This binder covers a varied patch of 2,3-diphosphoglycerate-dependent phosphoglycerate mutase from Gammaproteobacteria, where helices and loops bring aromatic side chains together with charged ones. The binder is a minibinder of 83 residues. Every structure and binding outcome here is a computed prediction, with no laboratory measurement behind it.

Target sequence: MKNTTIDLIRHGEPEGGTRFRGWKNDPLSAKGWQQMRQATAGHTPWDLIITSPLVRCSAFAEELSERTGIPVVKEDRLKEIGFGQWEGRTSDELYAESPEVLNHFWRSPAENPPPGGEPMILFQSRVESAWQDIQIHHEGRHILVVAHGGVNRFIIGKVLGIPIRNLFRMEYPFAGISRIRVEEGYARLVFHCGLLG

Starting binder: QFTEDEKSMMKMMLRFLKFMYPDDEDVQEELDDIDEDDFGDEEKAKKIFKKLSKYFSKNPEAFDRFQMFLFMDFDESLLRRLR

The two are predicted to dock like this:
Amino acid sequence: MKNTTIDLIRHGEPEGGTRFRGWKNDPLSAKGWQQMRQATAGHTPWDLIITSPLVRCSAFAEELSERTGIPVVKEDRLKEIGFGQWEGRTSDELYAESPEVLNHFWRSPAENPPPGGEPMILFQSRVESAWQDIQIHHEGRHILVVAHGGVNRFIIGKVLGIPIRNLFRMEYPFAGISRIRVEEGYARLVFHCGLLG
Amino acid sequence: QFTEDEKSMMKMMLRFLKFMYPDDEDVQEELDDIDEDDFGDEEKAKKIFKKLSKYFSKNPEAFDRFQMFLFMDFDESLLRRLR
């Protein structure tokens, strides 16, 4: 009987302040690096690191891999939702250009994604597909997944049967760690924003 | 007390509430008259924060809706303080 353990960590604070990032590839800030190092200090139980390719995730994953010898794999399907033309913009900048664009998004985000943005259904489909493949291809291992707050909330929501409208009832600080254990295809949440030791 | 990012987030919250809930009595009475230039004054910004915090405490569905649109990379500690 194989027991698979998956730890999800949210990346630390990115450089450049609050903005719609999506696929814009800002690095971790100095504070973000400190958050990630503190969260993982003294405990590296993993057989494999799987990371979003965005540098705010992958830079830490690669540094951890170099330091520990744990192999690292990039997984494109774990990227944050794409914001298209809004990427790199603050809400103030968008509002100053045209309040109507933000207003349409707020009224119906599924029907009015940002121009060139990723539809929510496509985001959900690719993250779910990656989650299933992780479970299938890495049975019996202890995996670290380095990804984003939305990605990690969605995965936990799939495990717990939480409707998407309620996922943000789950607080997920920068560098927060959650553990999922899978036995015979049955997943359970072991802790949310807990300690590795 | 409030960083520029925190002030920007409070402006977004205010704009969101005024647009999405224009007929809400509490929005009309407490939030409609807020001048966004007031965020430049720390005492006025504190009063606005308290009003936003009170509104979201009374209206958890509005809070959930606001959060659902945020895949922004920000420190969620401000959202925690509003609760």
């Amino acid at each position: 009987m194989k027991n698979t353990t998956i730890d999800l960590i949210r990346h630390g604070e990115p450089e450049g302040g609050t903005r719609f990032r999506g696929w814009k590839n800002d690095p971790l800030s100095a504070k973000g690096w400190q958050q990630m190092r503190q969260a993982t200090a003294g405990h590296t139980p993993w057989d494999l690191i799987i990371t979003s390719p965005l540098v705010r995730c992958s830079a830490f994953a690669e540094e951890l891999s170099e330091r520990t010898g744990i192999p690292v794999v990039k997984e494109d399907r774990l990227k944050e939702i794409g914001f298209g033309q809004w990427e790199g913009r603050t809400s103030d900048e968008l509002y100053a250009e045209s309040p109507e664009v933000l207003n349409h998004f707020w009224r119906s985000p599924a029907e009015n994604p940002p121009p060139g943005g990723e539809p929510m259904i496509l985001f959900q489909s690719r993250v779910e597909s990656a989650w299933q493949d992780i479970q299938i291809h890495h049975e019996g291992r202890h995996i670290l997944v380095v990804a984003h707050g939305g990605v990690n909330r969605f995965i936990i929501g799939k495990v717990l049967g939480i409707p998407i409208r309620n996922l943000f009832r789950m607080e997920y600080p920068f560098a927060g760690i959650s553990r999922i254990r899978v036995e015979e295809g049955y997943a359970r949440l072991v802790f949310h924003c807990g300690l590795l030791g | 007390q409030f960083t520029e990012d925190e002030k920007s987030m409070m402006k977004m919250m205010l704009r969101f509430l005024k647009f999405m809930y224009p007929d809400d009595e509490d929005v009309q009475e407490e939030l409609d008259d807020i001048d966004e230039d007031d965020f430049g004054d720390e005492e006025k910004a504190k009063k606005i924060f308290k009003k936003l915090s009170k509104y979201f405490s009374k209206n958890p569905e509005a809070f959930d809706r606001f959060q659902m649109f945020l895949f922004m990379d920000f420190d969620e500690s401000l959202l925690r303080r509003l609760r």

The starting design lays its first helix across the target's Ser91, Asp92 and Trp106. Its fifth helix meets the target's Phe105 and Phe168, and the following loop and sixth helix reach Arg21 and Arg153. Replacements are always in the binder, and the residues they contact are the target's.

## Positions 15 and 70

The first variant makes Arg15 to Val and Leu70 to Phe. Arg15 forms a salt bridge with Asp92 and rests against Tyr95 and Trp106, while Leu70 only grazes Phe168. Is this a predicted improvement or a regression?

Result: A regression. No reliable pose emerges. Valine has neither arginine's charge nor its reach, a plausible cause, though Phe70 may contribute.

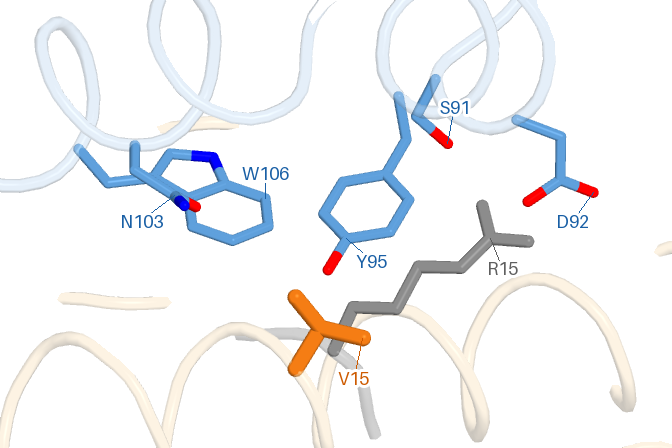
Arg15 to Val near the target's Asp92, Tyr95 and Trp106, with the old side chain gray, the new one orange and target residues blue. The close-ups each come from a single predicted structure, whose polar contacts are dashed; some don't hold up in repeat predictions, and the text doesn't count them.

## Positions 72 and 73

Met72 to Lys comes with Asp73 to Glu. Met72 lies against Thr18, Arg19 and Phe20; Asp73 hydrogen-bonds to His11 and pairs with Arg21 and Arg56. Is this likely to harm predicted binding?

Result: Yes, severely, and the binder's placement becomes uncertain. A charge may sit badly where methionine packed, or the longer acid may misalign the salt bridges.

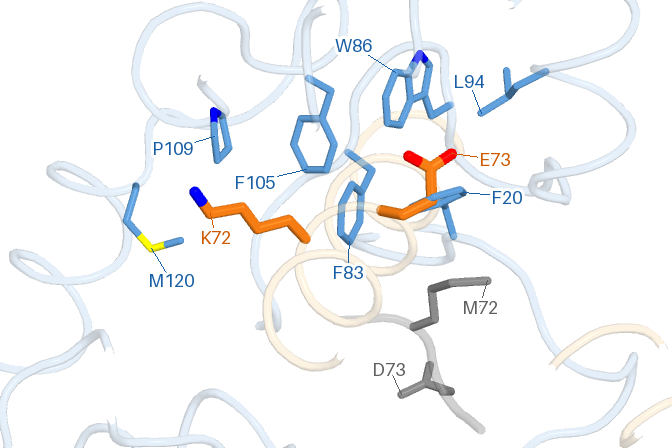
Asp73 to Glu and Met72 to Lys in superposed designs, with the target's Phe20, Phe83 and Trp86.

## Positions 15 and 76

Arg15 to Met changes the partner of Asp92. Glu76 to Leu changes a residue that bridges to Arg10 and Arg153 and hydrogen-bonds to the Tyr172 backbone. Does modelled binding get worse or better?

Result: Much worse, with no dependable pose. Neither new side chain can form a salt bridge, so two separate anchors are probably lost.

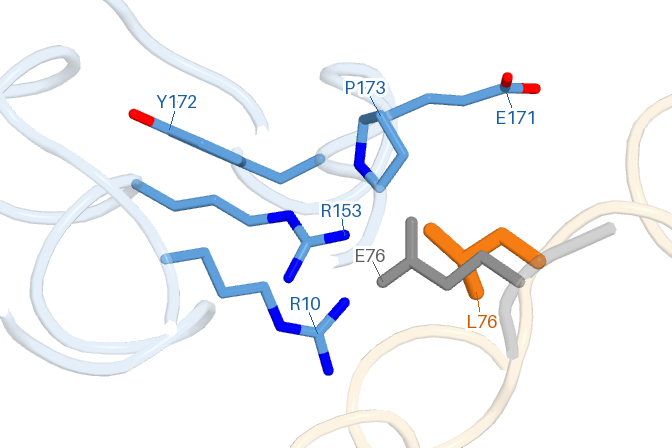
Glu76 to Leu beside the target's Arg10, Arg153 and Tyr172.

## Positions 11 and 76

Lys11, which just brushes Asp92, becomes His, and the arginine-binding Glu76 becomes Asp. True or false: predicted affinity rises.

Result: False; it falls, and the pose is unresolved. Aspartate keeps the charge but may be too short to reach the arginines. His11 could also be responsible.

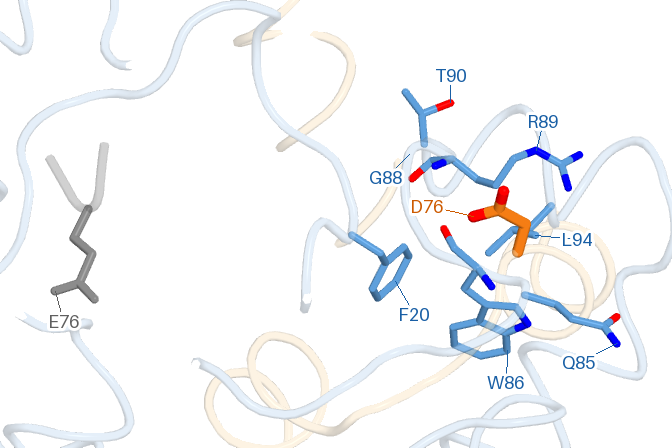
Glu76 to Asp in superposed designs, with the target's Phe20, Trp86 and Arg89.

## Positions 11 and 72

Lys11 to Arg alters the residue skimming Asp92, and Met72 to Trp alters the one against Thr18, Arg19 and Phe20. Is computed binding enhanced?

Result: Yes, and both replacements carry forward. Arg11 forms a salt bridge with Asp92. Trp72 occupies a different site, lined by Glu80, Ile81, Phe83, Met120, Phe123 and Gly150. A broad indole suits that mostly nonpolar pocket, although either change could account for the gain.

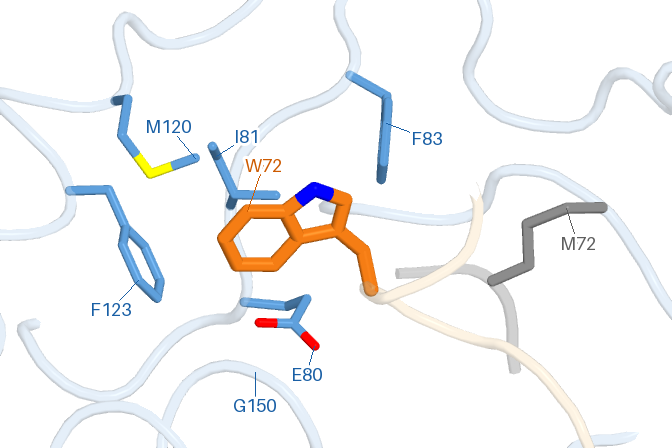
Met72 to Trp in superposed designs, among the target's Ile81, Phe83, Met120 and Phe123.

## Positions 67, 68 and 73

This variant combines Gln67 to Pro, Met68 to Leu and Asp73 to Pro. Gln67 touches Phe168, Met68 touches Arg165 and Phe168, and Asp73 pairs with Arg56. Is it predicted to out-bind the best design so far?

Result: No, it falls short. The binder shifts, putting Pro67 against Trp106 and Pro109, and Pro73 against Arg19 and Phe20. Leu68 keeps only Phe168. Proline lacks a backbone NH and may distort the fifth helix.

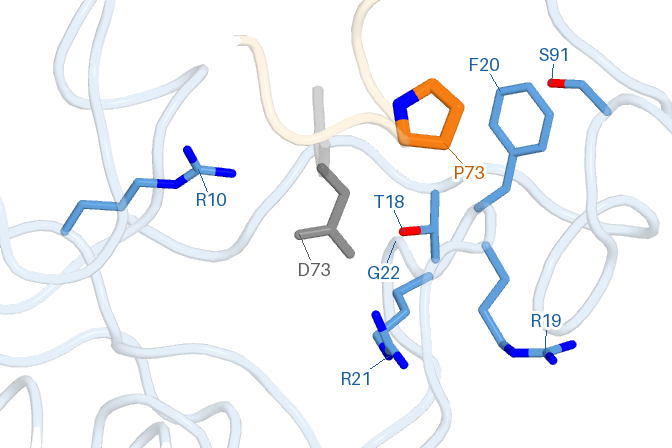
Asp73 to Pro near the target's Arg19, Phe20 and Arg21.

## Positions 12, 47 and 67

The replacements are Met12 to Thr, Lys47 to Glu and Gln67 to Leu. Met12 rests on Ser91, Gln67 rests on Phe168, and Lys47 has no lasting contact. Should we expect binding to improve or regress?

Result: It is predicted to improve, and all three stay. Thr12 hydrogen-bonds to Ser91, Leu67 offers Phe168 a nonpolar partner, and Glu47 remains off the interface. Both interface changes plausibly match their neighbours better.

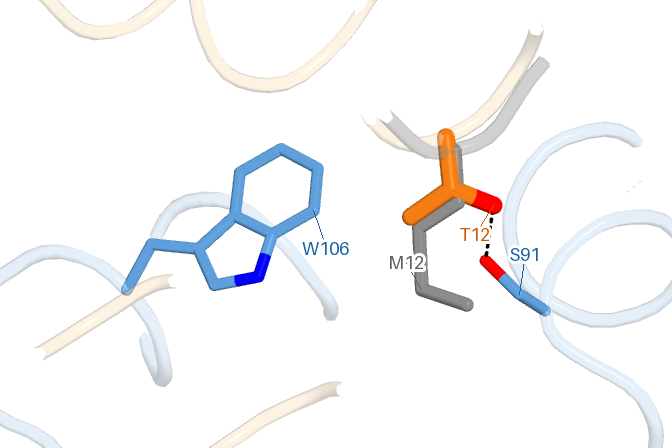
Met12 to Thr beside the target's Ser91 and Trp106.

## Positions 15 and 71

Arg15 to Met is now paired with Phe71 to Ile. Arg15 contacts Asp92 and Tyr95, and Phe71 leans on Phe168. Is the pair likely to hurt modelled binding?

Result: Yes, badly, leaving no trustworthy pose. Every variant that removes Arg15 has lost ground, which suggests its salt bridge matters, though it has never changed alone.

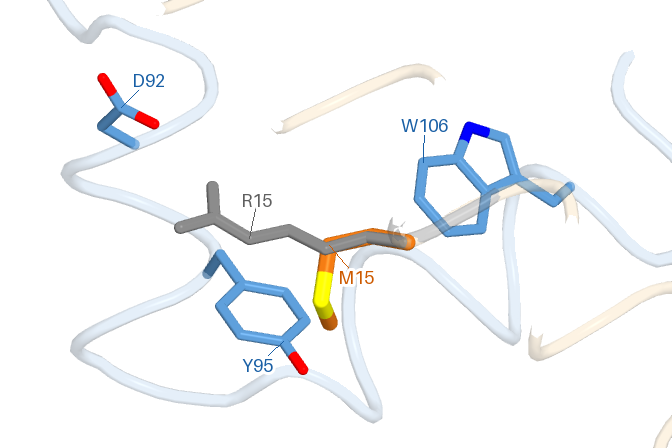
Arg15 to Met in superposed designs, near the target's Asp92, Tyr95 and Trp106.

## Positions 8 and 69

Ser8, hydrogen-bonded to Asp92, becomes Asn. Phe69, nestled among Phe20, Trp86, Ser91, Leu102, Phe105 and Trp106, becomes Arg. Is the prediction better or worse?

Result: Far worse, and the complex cannot be placed with confidence. Burying a charge in that greasy site is the likeliest cost, though Asn8 may also disturb the bond to Asp92.

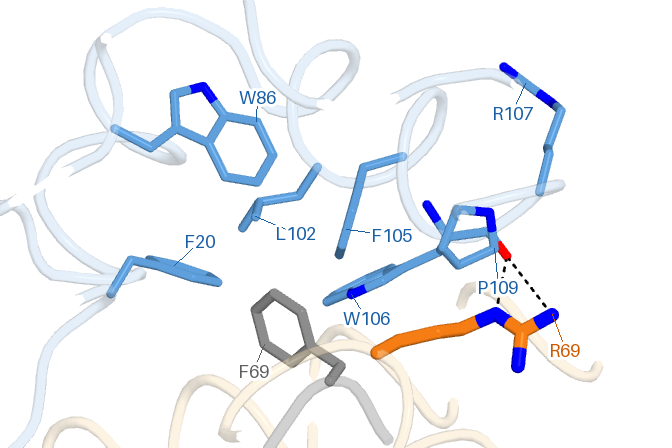
Phe69 to Arg among the target's Phe20, Trp86, Phe105 and Trp106.

## Positions 5 and 75

Asp5 to Tyr changes a residue hydrogen-bonded to Thr18, and Asp75 to Gly changes one lying against Phe174. True or false: this boosts computed affinity.

Result: False; it goes down. Tyr5 touches Thr18 without the hydrogen bond, and Gly75 hardly reaches Phe174. Either loss could matter, and glycine may also loosen the loop.

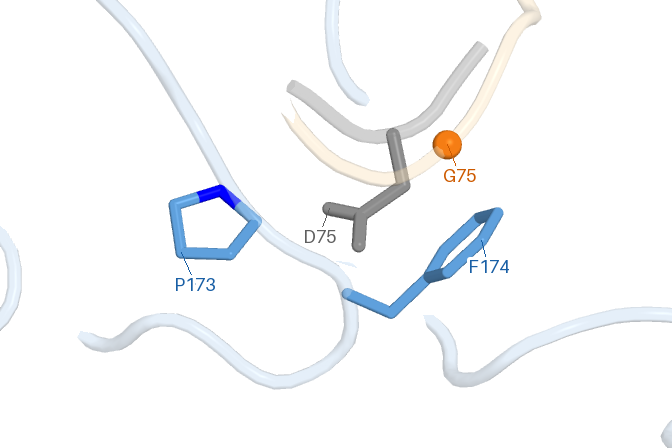
Asp75 to Gly beside the target's Pro173 and Phe174.

## Positions 65, 69 and 75

Here the changes are Arg65 to Asp, Phe69 to Trp and Asp75 to Val. Arg65 bonds to the Arg107 backbone, Phe69 fills the aromatic site by Trp106, and Asp75 touches Phe174. Is predicted binding enhanced?

Result: No, it is greatly diminished. The binder moves: Asp65 pairs with Arg165, Trp69 meets Phe105, Pro109 and Met120, and Val75 has no stable contact. The binder's Trp72 also loses Phe83, so the larger ring at 69 may be crowding it.

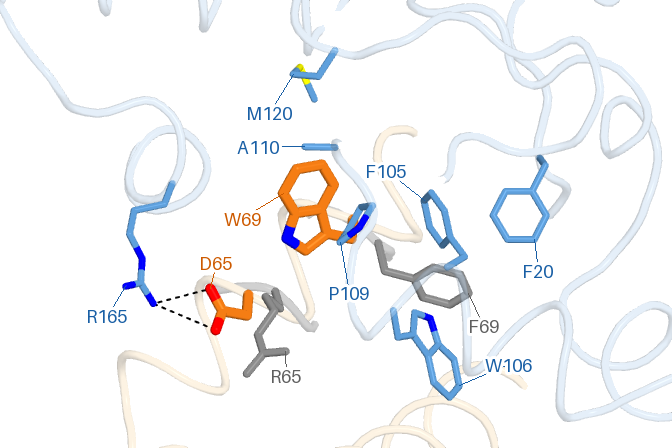
Phe69 to Trp and Arg65 to Asp, with the target's Phe105, Pro109, Met120 and Arg165.

## Positions 40 and 69 to 71

This variant makes Gly40 to Lys, Phe69 to Ala, Leu70 to Asn and Phe71 to Gly. Phe69 sits in its aromatic site and Phe71 on Phe168; Gly40 and Leu70 make no persistent contact. Can it beat the best design so far in predicted binding?

Result: Yes, it can, and all four carry forward. Ala69 touches Phe105 and Pro109, Asn70 hydrogen-bonds to Trp106, Gly71 skims Phe168, and Lys40 stays clear. The binder's Asp73 gains a salt bridge to Arg21 and a bond to the Arg19 backbone. Shedding bulk may let the loop settle, but no single replacement can be credited.

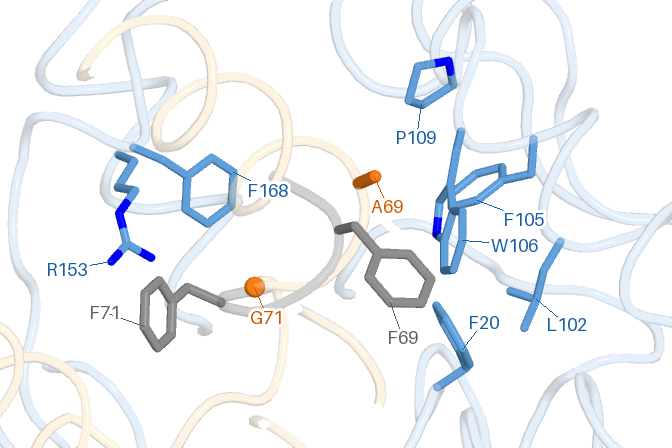
Phe69 to Ala and Phe71 to Gly near the target's Phe105, Trp106, Pro109 and Phe168.

## Positions 33, 68 and 73

Asp33 to Ser, away from the target, joins Met68 to Phe and Asp73 to Gln. Met68 lies on Ile164, Arg165 and Phe168, while Asp73 holds Arg19 and Arg21. Is the computed outcome an improvement or a regression?

Result: Neither; it is on par, and is not adopted. Phe68 additionally reaches Pro109, Ala110 and Met120. Gln73 trades the salt bridge for hydrogen bonds to Ser91, which may compensate.

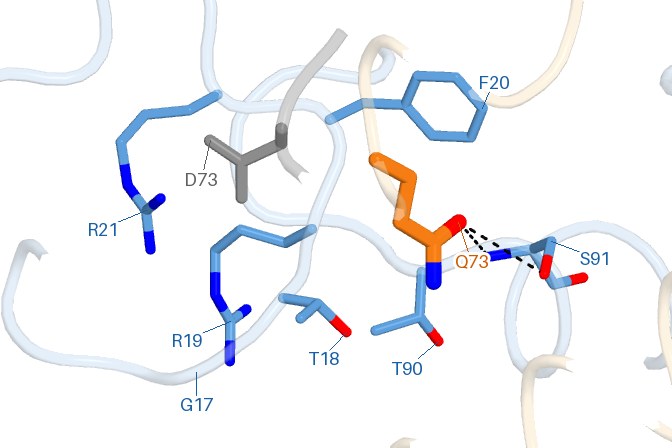
Asp73 to Gln among the target's Arg19, Arg21, Thr90 and Ser91.

## Positions 16, 67 and 72

Phe16 to Gln, Leu67 to Gln and Trp72 to Thr come together. The old residues contact Trp106, Phe168 and the Phe83 pocket, respectively. Is harm to predicted binding likely?

Result: Yes, binding is expected to weaken. Both glutamines keep their neighbours, and Gln67 adds a bond to the Phe168 backbone. Thr72 bonds to Arg10 through its own backbone but leaves the pocket, probably the main cost.

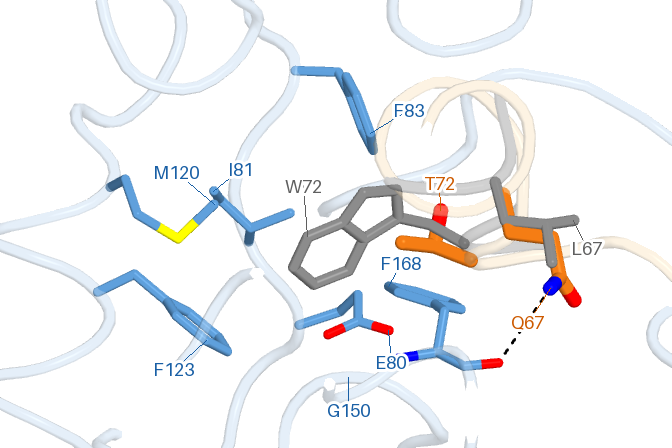
Trp72 to Thr and Leu67 to Gln, with the target's Ile81, Phe83, Met120 and Phe168.

## Positions 12, 19 and 68

The replacements are Thr12 to Leu, Phe19 to Val and Met68 to Phe. Thr12 bonds to Ser91, Phe19 covers Asn103 and Arg107, and Met68 lies by Phe168. Does modelled binding get better or worse?

Result: Much worse. Leu12 touches Ser91 and Trp106 without a hydrogen bond, Val19 exchanges Arg107 for Trp106, and Phe68 leaves Arg165 and Phe168. The binder's Asp73 also loses its Arg21 salt bridge. Since Phe68 was tolerated before, the first-helix changes look more suspect.

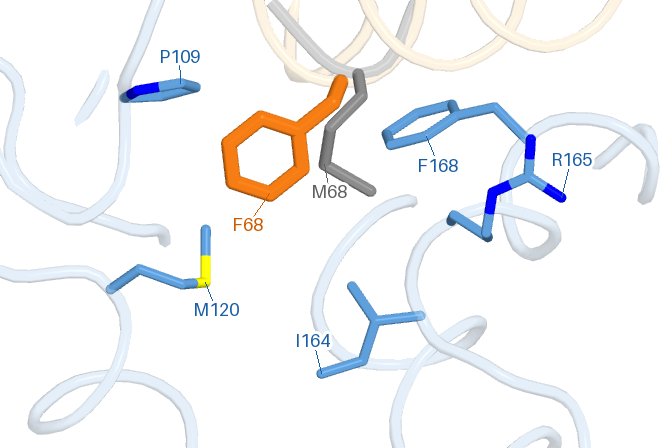
Met68 to Phe near the target's Pro109, Met120 and Ile164.

## Positions 51 and 68

Lys51 to Arg, off the interface, accompanies Met68 to Phe at the Ile164, Arg165 and Phe168 patch. True or false: predicted affinity increases.

Result: False; it stays about level, so the best design so far stands. Phe68 again adds Pro109, Ala110 and Met120, while the binder's Ala69 loses Phe105. Extra packing here seems to bring no net benefit.

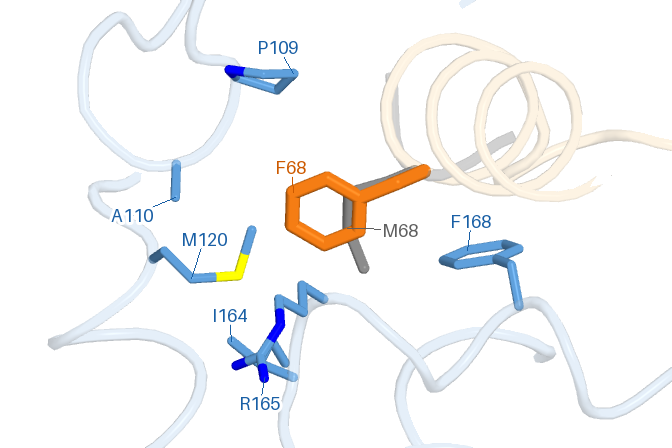
Met68 to Phe with the target's Pro109, Ala110, Arg165 and Phe168.

## Positions 11, 12, 67 and 75

This variant makes Arg11 to Asn, Thr12 to His, Leu67 to Trp and Asp75 to Thr. The old residues contact Asp92, Ser91, Phe168 and Phe174, respectively. Is computed binding enhanced?

Result: No, it drops sharply. Asn11 scarcely reaches Asp92, and His12 presses on Ser91, Leu102 and Trp106 without threonine's hydrogen bond. Trp67 keeps Phe168, while Thr75 only grazes Thr18 and Phe174. The lost polar contacts on the first helix are a plausible cause.

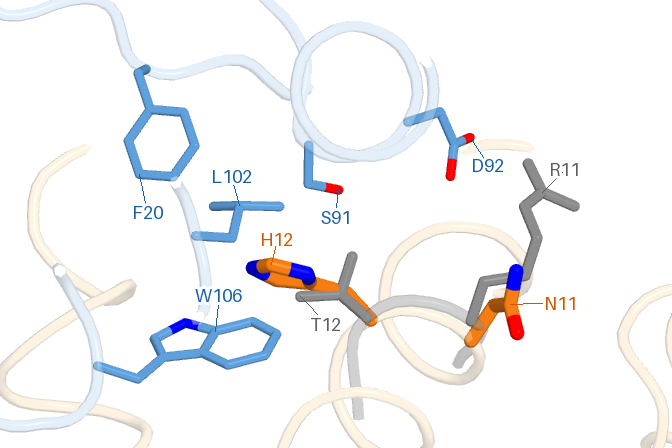
Thr12 to His and Arg11 to Asn near the target's Ser91, Asp92 and Trp106.

## What this target wants

The best design overall is the variant that introduced Lys40, Ala69, Asn70 and Gly71, on top of Arg11, Thr12, Glu47, Leu67 and Trp72. Its predicted binding is far better than the starting design's, and its modelled interface is confident.

Final binder: QFTEDEKSMMRTMLRFLKFMYPDDEDVQEELDDIDEDDFKDEEKAKEIFKKLSKYFSKNPEAFDRFLMANGWDFDESLLRRLR

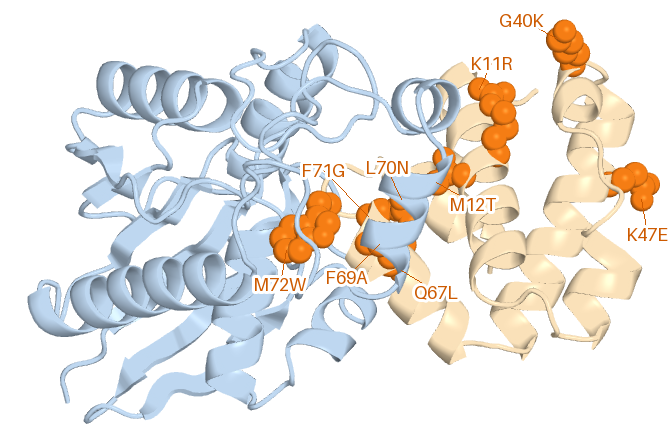
The final complex, with the target pale blue, the binder pale orange and side chains that differ from the start as orange spheres.

Because replacements always came in groups, advice on single positions is inference. On the binder's first helix, the predictions favor arginines at 11 and 15 and serine at 8 around the target's Asp92, and threonine at 12 for Ser91. The binder's Phe16, Phe19 and Met20 cover the surface around the target's Trp106 and Arg107.

Further along, they favor leucine at 67 and methionine or phenylalanine at 68 against the target's Phe168. A compact Ala69, Asn70 and Gly71 leads into tryptophan at 72, which fills the nonpolar pocket. Glutamate at 76 pairs with the target's Arg153, and aspartate at 73 with Arg21, though glutamine is tolerated at 73.

The predictions argue against removing the charge at 15, shortening or neutralizing Glu76, putting arginine or tryptophan at 69, placing lysine or threonine at 72, and adding proline to the fifth helix or its loop. Every variant that replaced the binder's Asp75 also did worse, although its modest contacts do not explain why.